Changes to a minibinder against a Sulfitobacter STAS domain

The target was a STAS domain-containing protein from Sulfitobacter.

Target sequence: MAETLSLEGKLDLSAVPQLHDDLMACAGKDVIVSLAKVTQLGALCAQTLIAAANSARAGGHDFTLAEPSDRVLGQLAAMGMTPEMIMEGSE

Starting binder sequence: SSAPEEAVRIFAKQALKMASRFDDPDPEVIRRLGRLLKAMFSEFAESEDASLLAELKKQIAKRFGSEPPEDPGDLLRQIVSFAKSNGDFSFLA

Co-folded model of the target and the binder:
């Protein structure tokens, strides 16, 4: 059964340690990361999500990013990324 | 450790892991990694908390054994050069 991690608010530099800890707590499971309440996604938090997705795939687990806003999609695009690229672990 | 110090350690690990991919022959992958790394560094440098940049310099000095450059662009280039010179990026996993 997949675990759901609901993120919210401004995911900037100061949010990195808590995000990292939250993702580590989901290690070894299929995880759905809901971005529905996320208002901003900074580059360091995006890379933290990428690292978690890569770790999940290495362990044989699914990593899903759900419900990104248009603003979050634009922020990822500015970094050359899409949610699909993160979920597939191409990085 | 404090939240700012932990963010710096995560950033340093992620930046070194990203730098390990710069020798990928696909030019578009290299450009994407460069944009992401530049965005990560810029977000860090734009922080109002000057202690974050000082902590990053401390982590780099620890790994290089010498004082890092003051210019942020030179620091980024040094991180990339360090990862490539050591030839071993597995410590970032």

Every structure and every effect on binding described here was computed, not measured.

Step 1 made M40L in helix 2 of the starting binder, which had no reliable placement on the target and so no contacts to assign. Once the change was made, the binder was predicted to bind more loosely. The variant could not be placed either, leaving the loss unexplained, and M40 stayed.

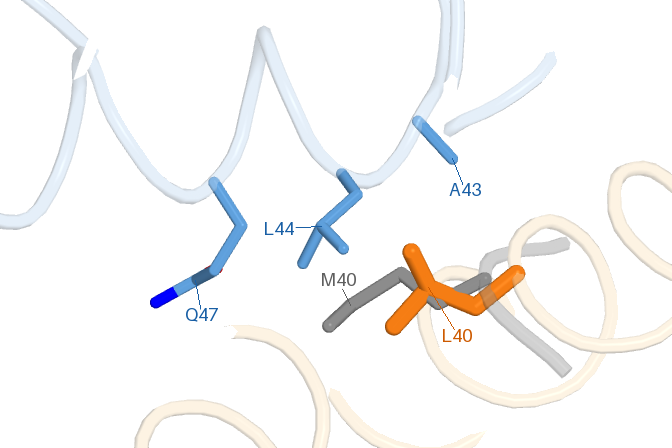
Binder change M40L with target A43, L44 and Q47, showing the old side chain in gray, the new one in orange and target residues in blue. Each close-up shows one of several predicted models, with close polar atoms joined by dashes; the text goes by what most predictions agree on, which may be fewer bonds.

Step 2 combined F11N in binder helix 1 with E43Q in helix 2, both at positions with unknown contacts. If the pair was introduced, binding was expected to weaken. The pose remained uncertain, and the effects of losing an aromatic ring and a negative charge could not be separated. Neither change was kept.

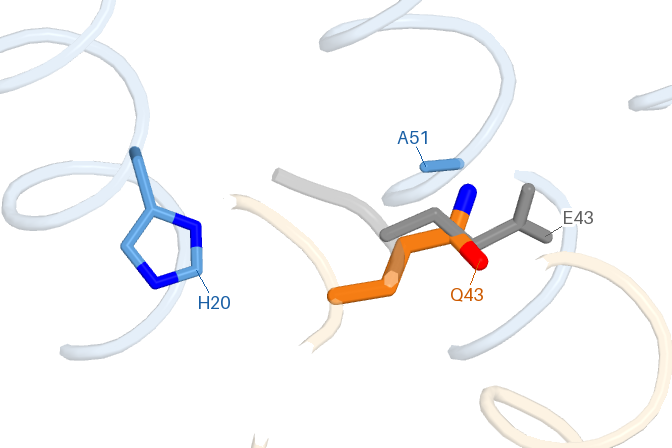
Binder change E43Q with target H20 and A51, the old binder laid onto the new pose.

Step 3 paired R35E and E43L in helix 2, reversing one charge and removing another in the still unplaced binder. As far as predicted binding went, the pair was detrimental. No dependable pose emerged to show why, and both were dropped.

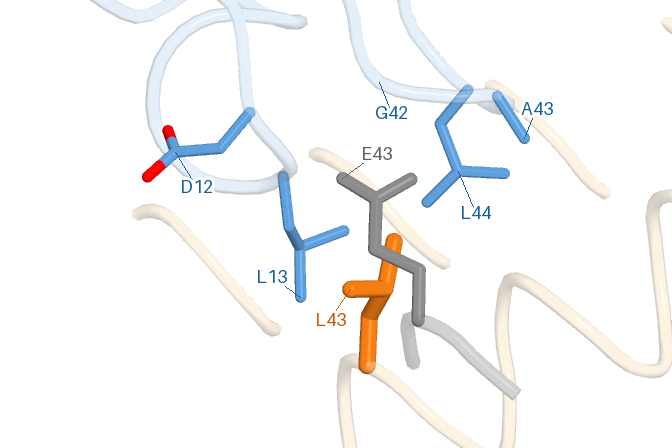
Binder change E43L with target D12, L13, G42, A43 and L44.

Step 4 tried F11D alone, exchanging a ring with no assigned partner for a short acid. With this change, the modelled binder held the target more loosely, again with no trustworthy pose. Both polar replacements of F11 had appeared in weaker designs, a tentative sign that its hydrophobicity mattered. The starting sequence remained the best design so far.

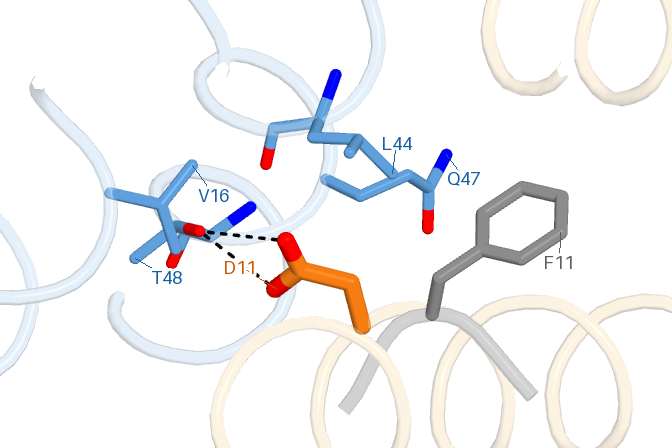
Binder change F11D with target V16, L44, Q47 and T48, the old binder laid onto the new pose.

Step 5 made F44I in binder helix 2, where the phenylalanine's contacts were likewise unknown. When isoleucine was introduced, predicted binding improved. The binder now took a definite position, with its I44 against target L44. A smaller hydrophobic side chain may have fitted where the ring could not. F44I was carried forward.

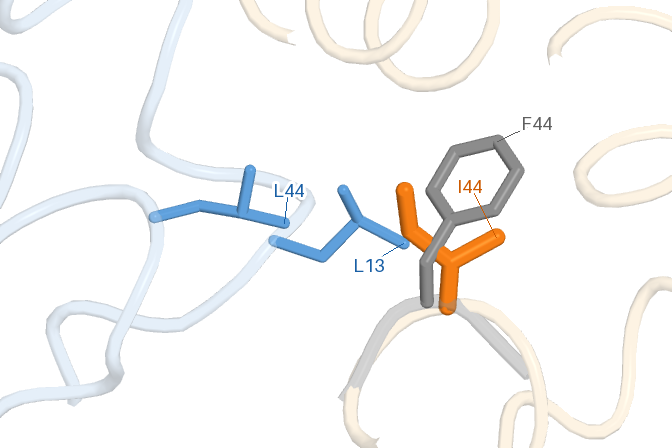
Binder change F44I with target L13 and L44.

Step 6 tried E43N. In the best design so far, binder E43 hydrogen-bonded to the backbone of target L13, A43 and L44 and lay against G42 and L44. For predicted binding, the change was highly detrimental, and it was rejected. The pose became uncertain again. Target A43 and L44 begin a helix, where free backbone NH groups typically welcome a carboxylate, and asparagine probably lacked both the reach and the charge.

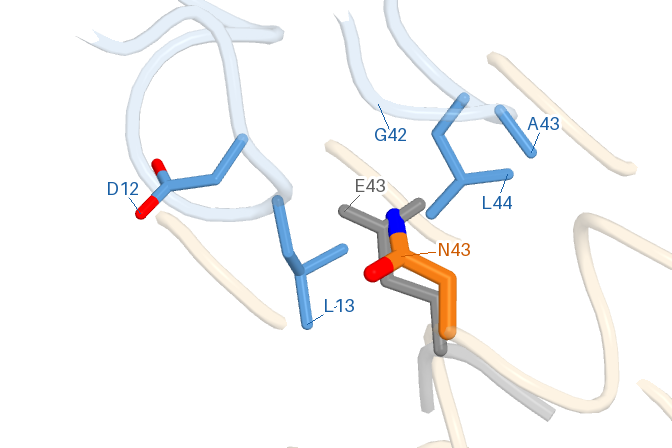
Binder change E43N with target D12, L13, G42, A43 and L44.

Step 7 replaced the same backbone-binding glutamate through E43K. Once lysine was in place, the binder was predicted to bind far more loosely. It had no reliable pose, consistent with a positive amine being unable to accept hydrogen bonds from backbone NH groups. E43 stayed.

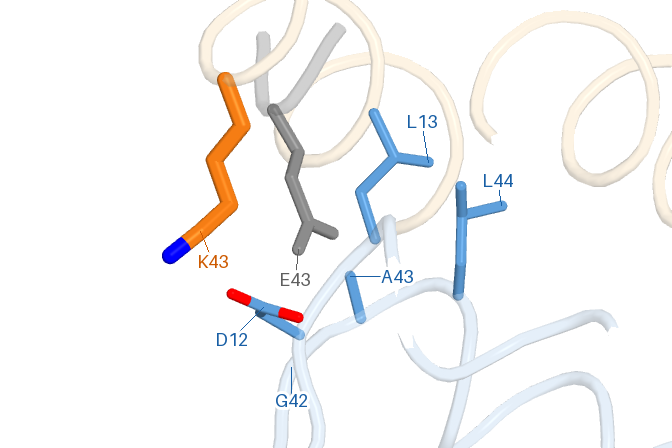
Binder change E43K with target D12, L13, G42, A43 and L44.

Step 8 made V29R in binder helix 2, where valine had no lasting contact with the target. If arginine was introduced, binding was expected to improve. R29 formed a salt bridge with target E91, suggesting that a long, positive side chain could reach an acid that valine could not. Binder Q14 also gained a hydrogen bond to target Q47, and binder L36 shifted from target M79 to M81. V29R was kept.

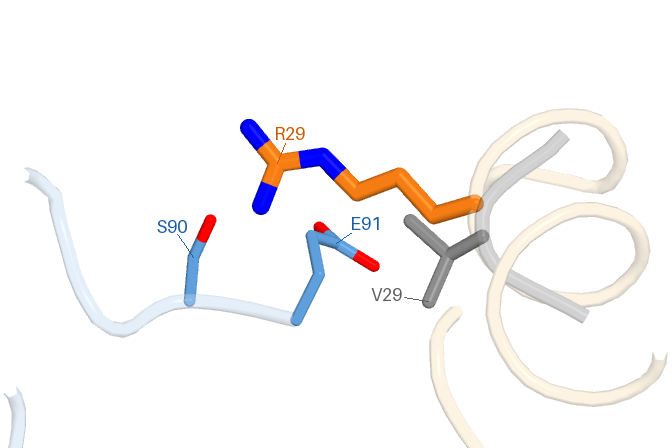
Binder change V29R with target S90 and E91.

Step 9 made A7T in binder helix 1, where alanine only grazed target L13 and P17. As far as computed binding went, the change was strongly beneficial, and it was kept. T7 brushed target V16 and L44 as well, though all its contacts stayed light. Binder R32 gained contact with target G80 and a hydrogen bond to the S90 backbone, and binder L36 regained target M79, while binder E43 lost its bond to the target L13 backbone. The binder may have reseated slightly, but the local contacts did not explain so large a gain.

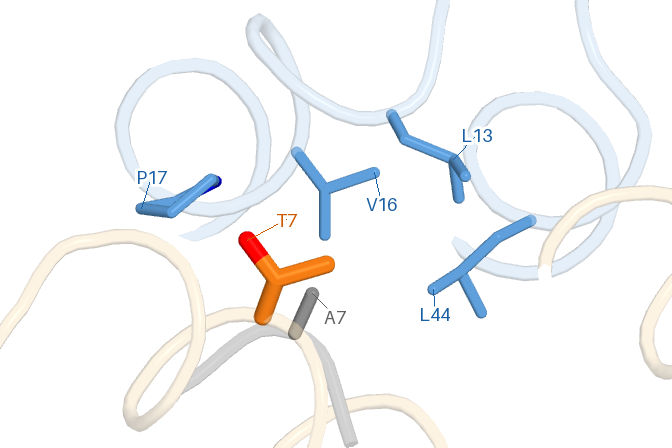
Binder change A7T with target L13, V16, P17 and L44.

Step 10 tried Q14I in binder helix 1. The glutamine lay against target L44 and Q47 and hydrogen-bonded to the latter. With isoleucine there, the modelled binder bound more loosely. I14 touched target Q47 and T48 without the hydrogen bond, binder M18 lost target Q47, and binder R32 lost target G80 and S90. A side chain branched close to the backbone may have disturbed the wider fit. Q14 stayed.

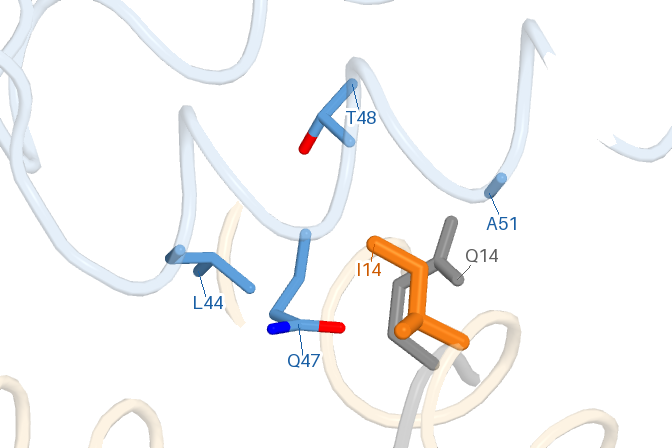
Binder change Q14I with target L44, Q47, T48 and A51.

Step 11 made M18L one turn along the same helix, where methionine rested on target Q47. When leucine was introduced, predicted binding stayed about the same. It too rested on Q47, so either nonpolar side chain seemed adequate. A new contact between binder A39 and target M79 brought no evident benefit, and M18 was retained.

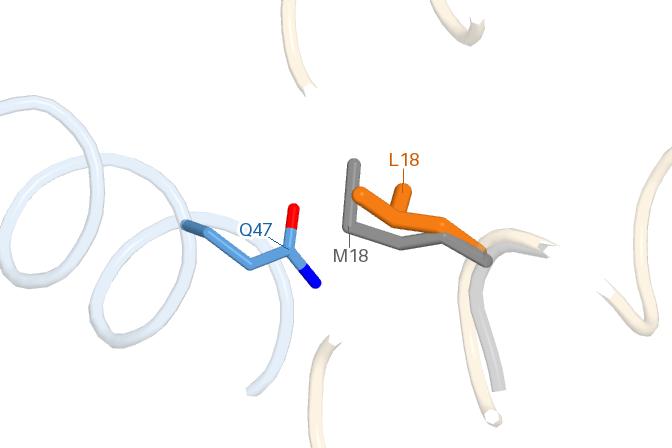
Binder change M18L with target Q47.

Step 12 tried I44S, at a binder isoleucine that by now sat against target L13. For computed binding, this was severely detrimental. The binder could no longer be placed with confidence. Since phenylalanine had also left the pose uncertain, the position seemed to need a hydrophobic side chain of moderate size, and I44 stayed.

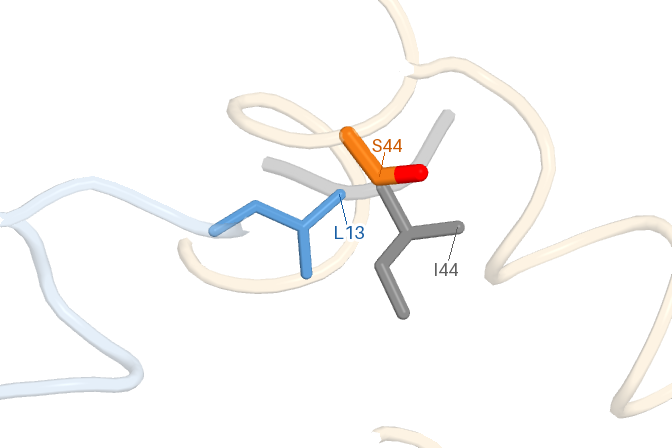
Binder change I44S with target L13.

Step 13 made E43T. The binder glutamate then touched target L13, G42 and A43 and hydrogen-bonded to the backbone of A43 and L44. Once threonine replaced it, the binder was expected to bind much more loosely. No dependable pose remained, probably because a short, neutral side chain could not stand in for the carboxylate at the start of the target helix. The change was dropped.

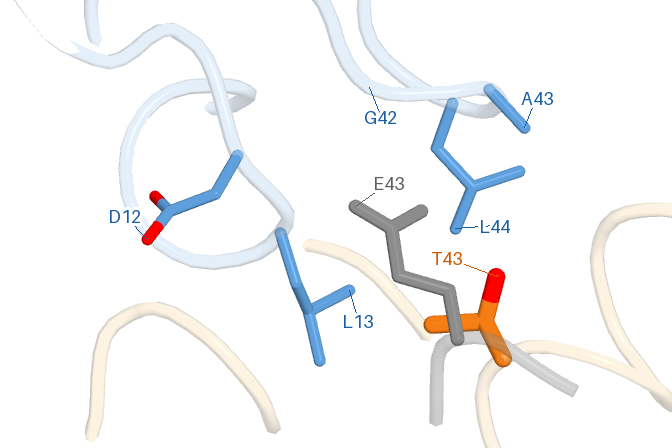
Binder change E43T with target D12, L13, G42, A43 and L44.

Step 14 combined I10L in binder helix 1 with A39W in helix 2. I10 lay against target V16 and H20, while A39 just brushed target A43. If both were introduced, binding was predicted to weaken sharply. L10 kept the old partners and added target P17, and W39 met target A78 and M79. However, binder L36 lost target M79, and binder R32 lost its bond to target S90. The bulky tryptophan may have displaced its neighbours, but neither change was tested alone. Both were dropped.

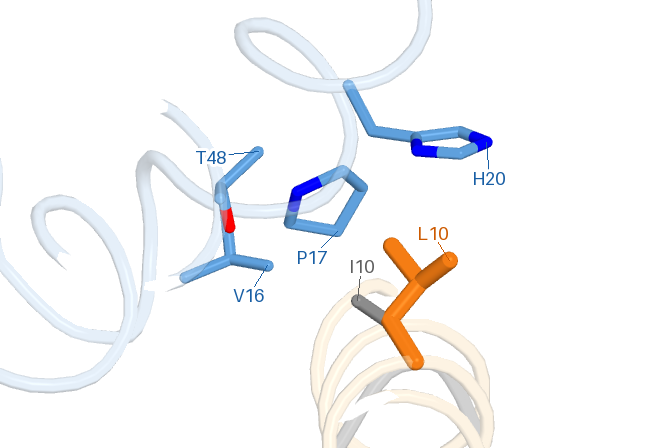
Binder change I10L with target V16, P17, H20 and T48.

Step 15 tried T7L, where the binder threonine lightly touched target L13, V16, P17 and L44. As far as predicted binding went, the change was detrimental. Leucine pressed more firmly on target L13, V16 and P17, but L52 in binder helix 3 lost its contact with L13. Closer packing here may have come at a neighbour's expense, and T7 stayed.

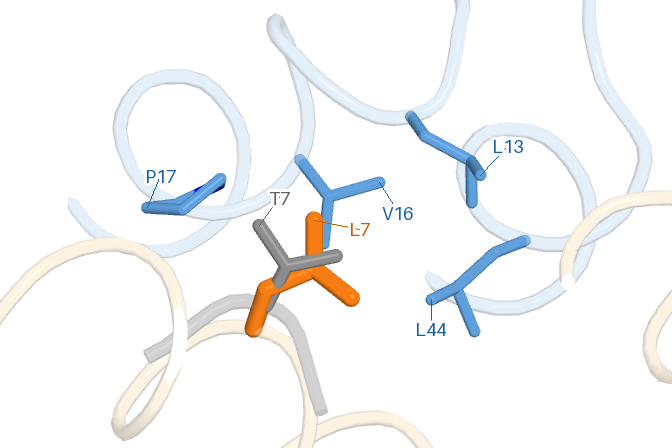
Binder change T7L with target L13, V16, P17 and L44.

Step 16 made T7I at the same lightly engaged threonine. With isoleucine in place, the modelled binder bound about as before. I7 sat against target L13 and P17, and binder R21 gained a hydrogen bond to the backbone of target E91. Threonine and isoleucine both branch at the beta carbon, unlike alanine and leucine, so shape probably mattered more than the hydroxyl. T7 was retained.

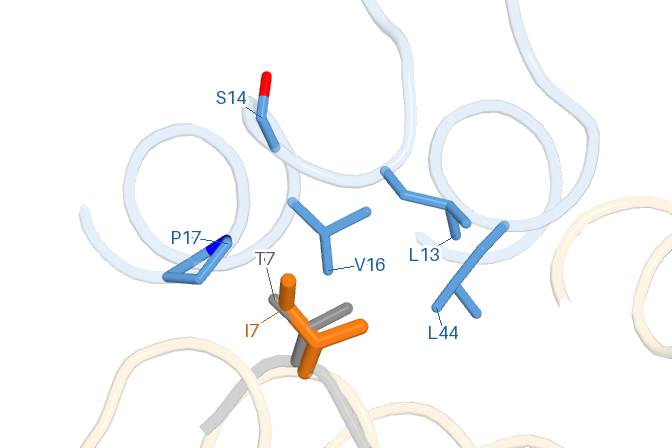
Binder change T7I with target L13, S14, V16, P17 and L44.

Step 17 paired A39L in binder helix 2 with G73D in helix 4. A39 scarcely reached target A43, and G73 had no regular target partner. When the pair was introduced, predicted binding improved, and both were carried forward. L39 settled against target M79, while D73 made no persistent contact. Binder L36 added target A43, and binder R29 bonded to the backbone of target G89. Leucine against a nonpolar methionine was a plausible contributor, although the two changes were not separated.

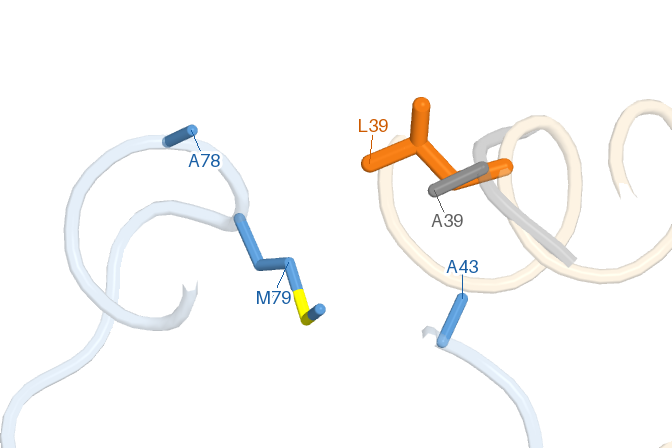
Binder change A39L with target A43, A78 and M79.

Step 18 tried Q14L, where the binder glutamine still touched target L44 and hydrogen-bonded to Q47. For predicted binding, the change was about neutral, and Q14 stayed. L14 met target Q47 and T48, as isoleucine had. The hydrogen bond therefore seemed replaceable, and the loss with Q14I more likely reflected side-chain shape.

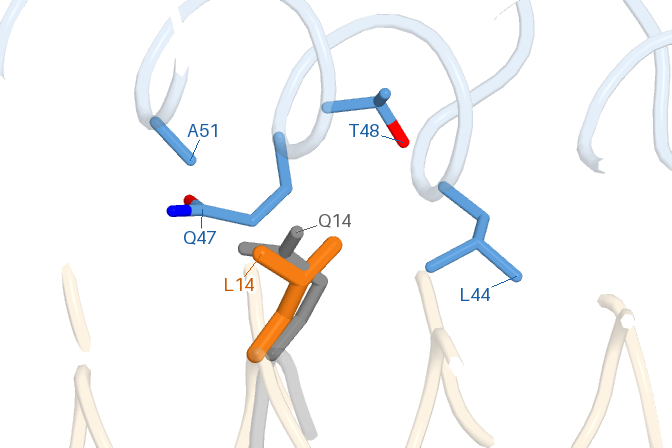
Binder change Q14L with target L44, Q47, T48 and A51.

The best design overall carried A7T, V29R, A39L, F44I and G73D. It had a confidently modelled interface and was predicted to bind far better than the start.

Final binder sequence: SSAPEETVRIFAKQALKMASRFDDPDPERIRRLGRLLKLMFSEIAESEDASLLAELKKQIAKRFGSEPPEDPDDLLRQIVSFAKSNGDFSFLA

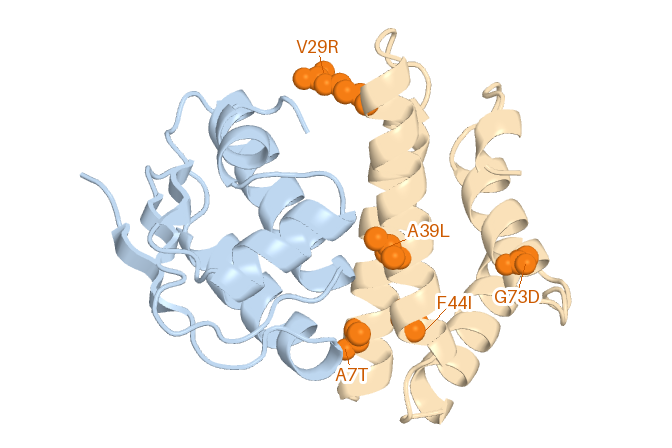
The whole final complex, with the target in pale blue, the binder in pale orange and side chains that differ from the start as orange spheres.

Against this target, the predictions favored a glutamate at binder position 43, hydrogen-bonded to the backbone of target A43 and L44, next to a medium-sized hydrophobic residue, I44, against target L13. Around them, binder L36, L39 and M40 together covered target A43, L44, Q47, M79 and M81, while binder I10 lay on target V16 and H20 and binder F11 on target L44. Binder position 7, by target V16, did best with beta-branched threonine or isoleucine. Facing target Q47, position 14 accepted glutamine or leucine, and position 18 methionine or leucine.

At the target's C-terminal tail, the predictions favored arginine at binder position 29. In the final model, binder R29 and R32 bonded to the backbone of target G89 and S90, respectively, and binder R21 supplied the salt bridge to target E91.

The predictions argued against asparagine, lysine or threonine at binder position 43, serine or phenylalanine at 44, alanine or leucine at 7, and isoleucine at 14. They also disfavored I10L combined with A39W and, without a reliable pose to explain it, M40L and F11D. Added local packing did not help predicted binding in the variants T7L, Q14I and I10L with A39W, each of which gave up contacts elsewhere.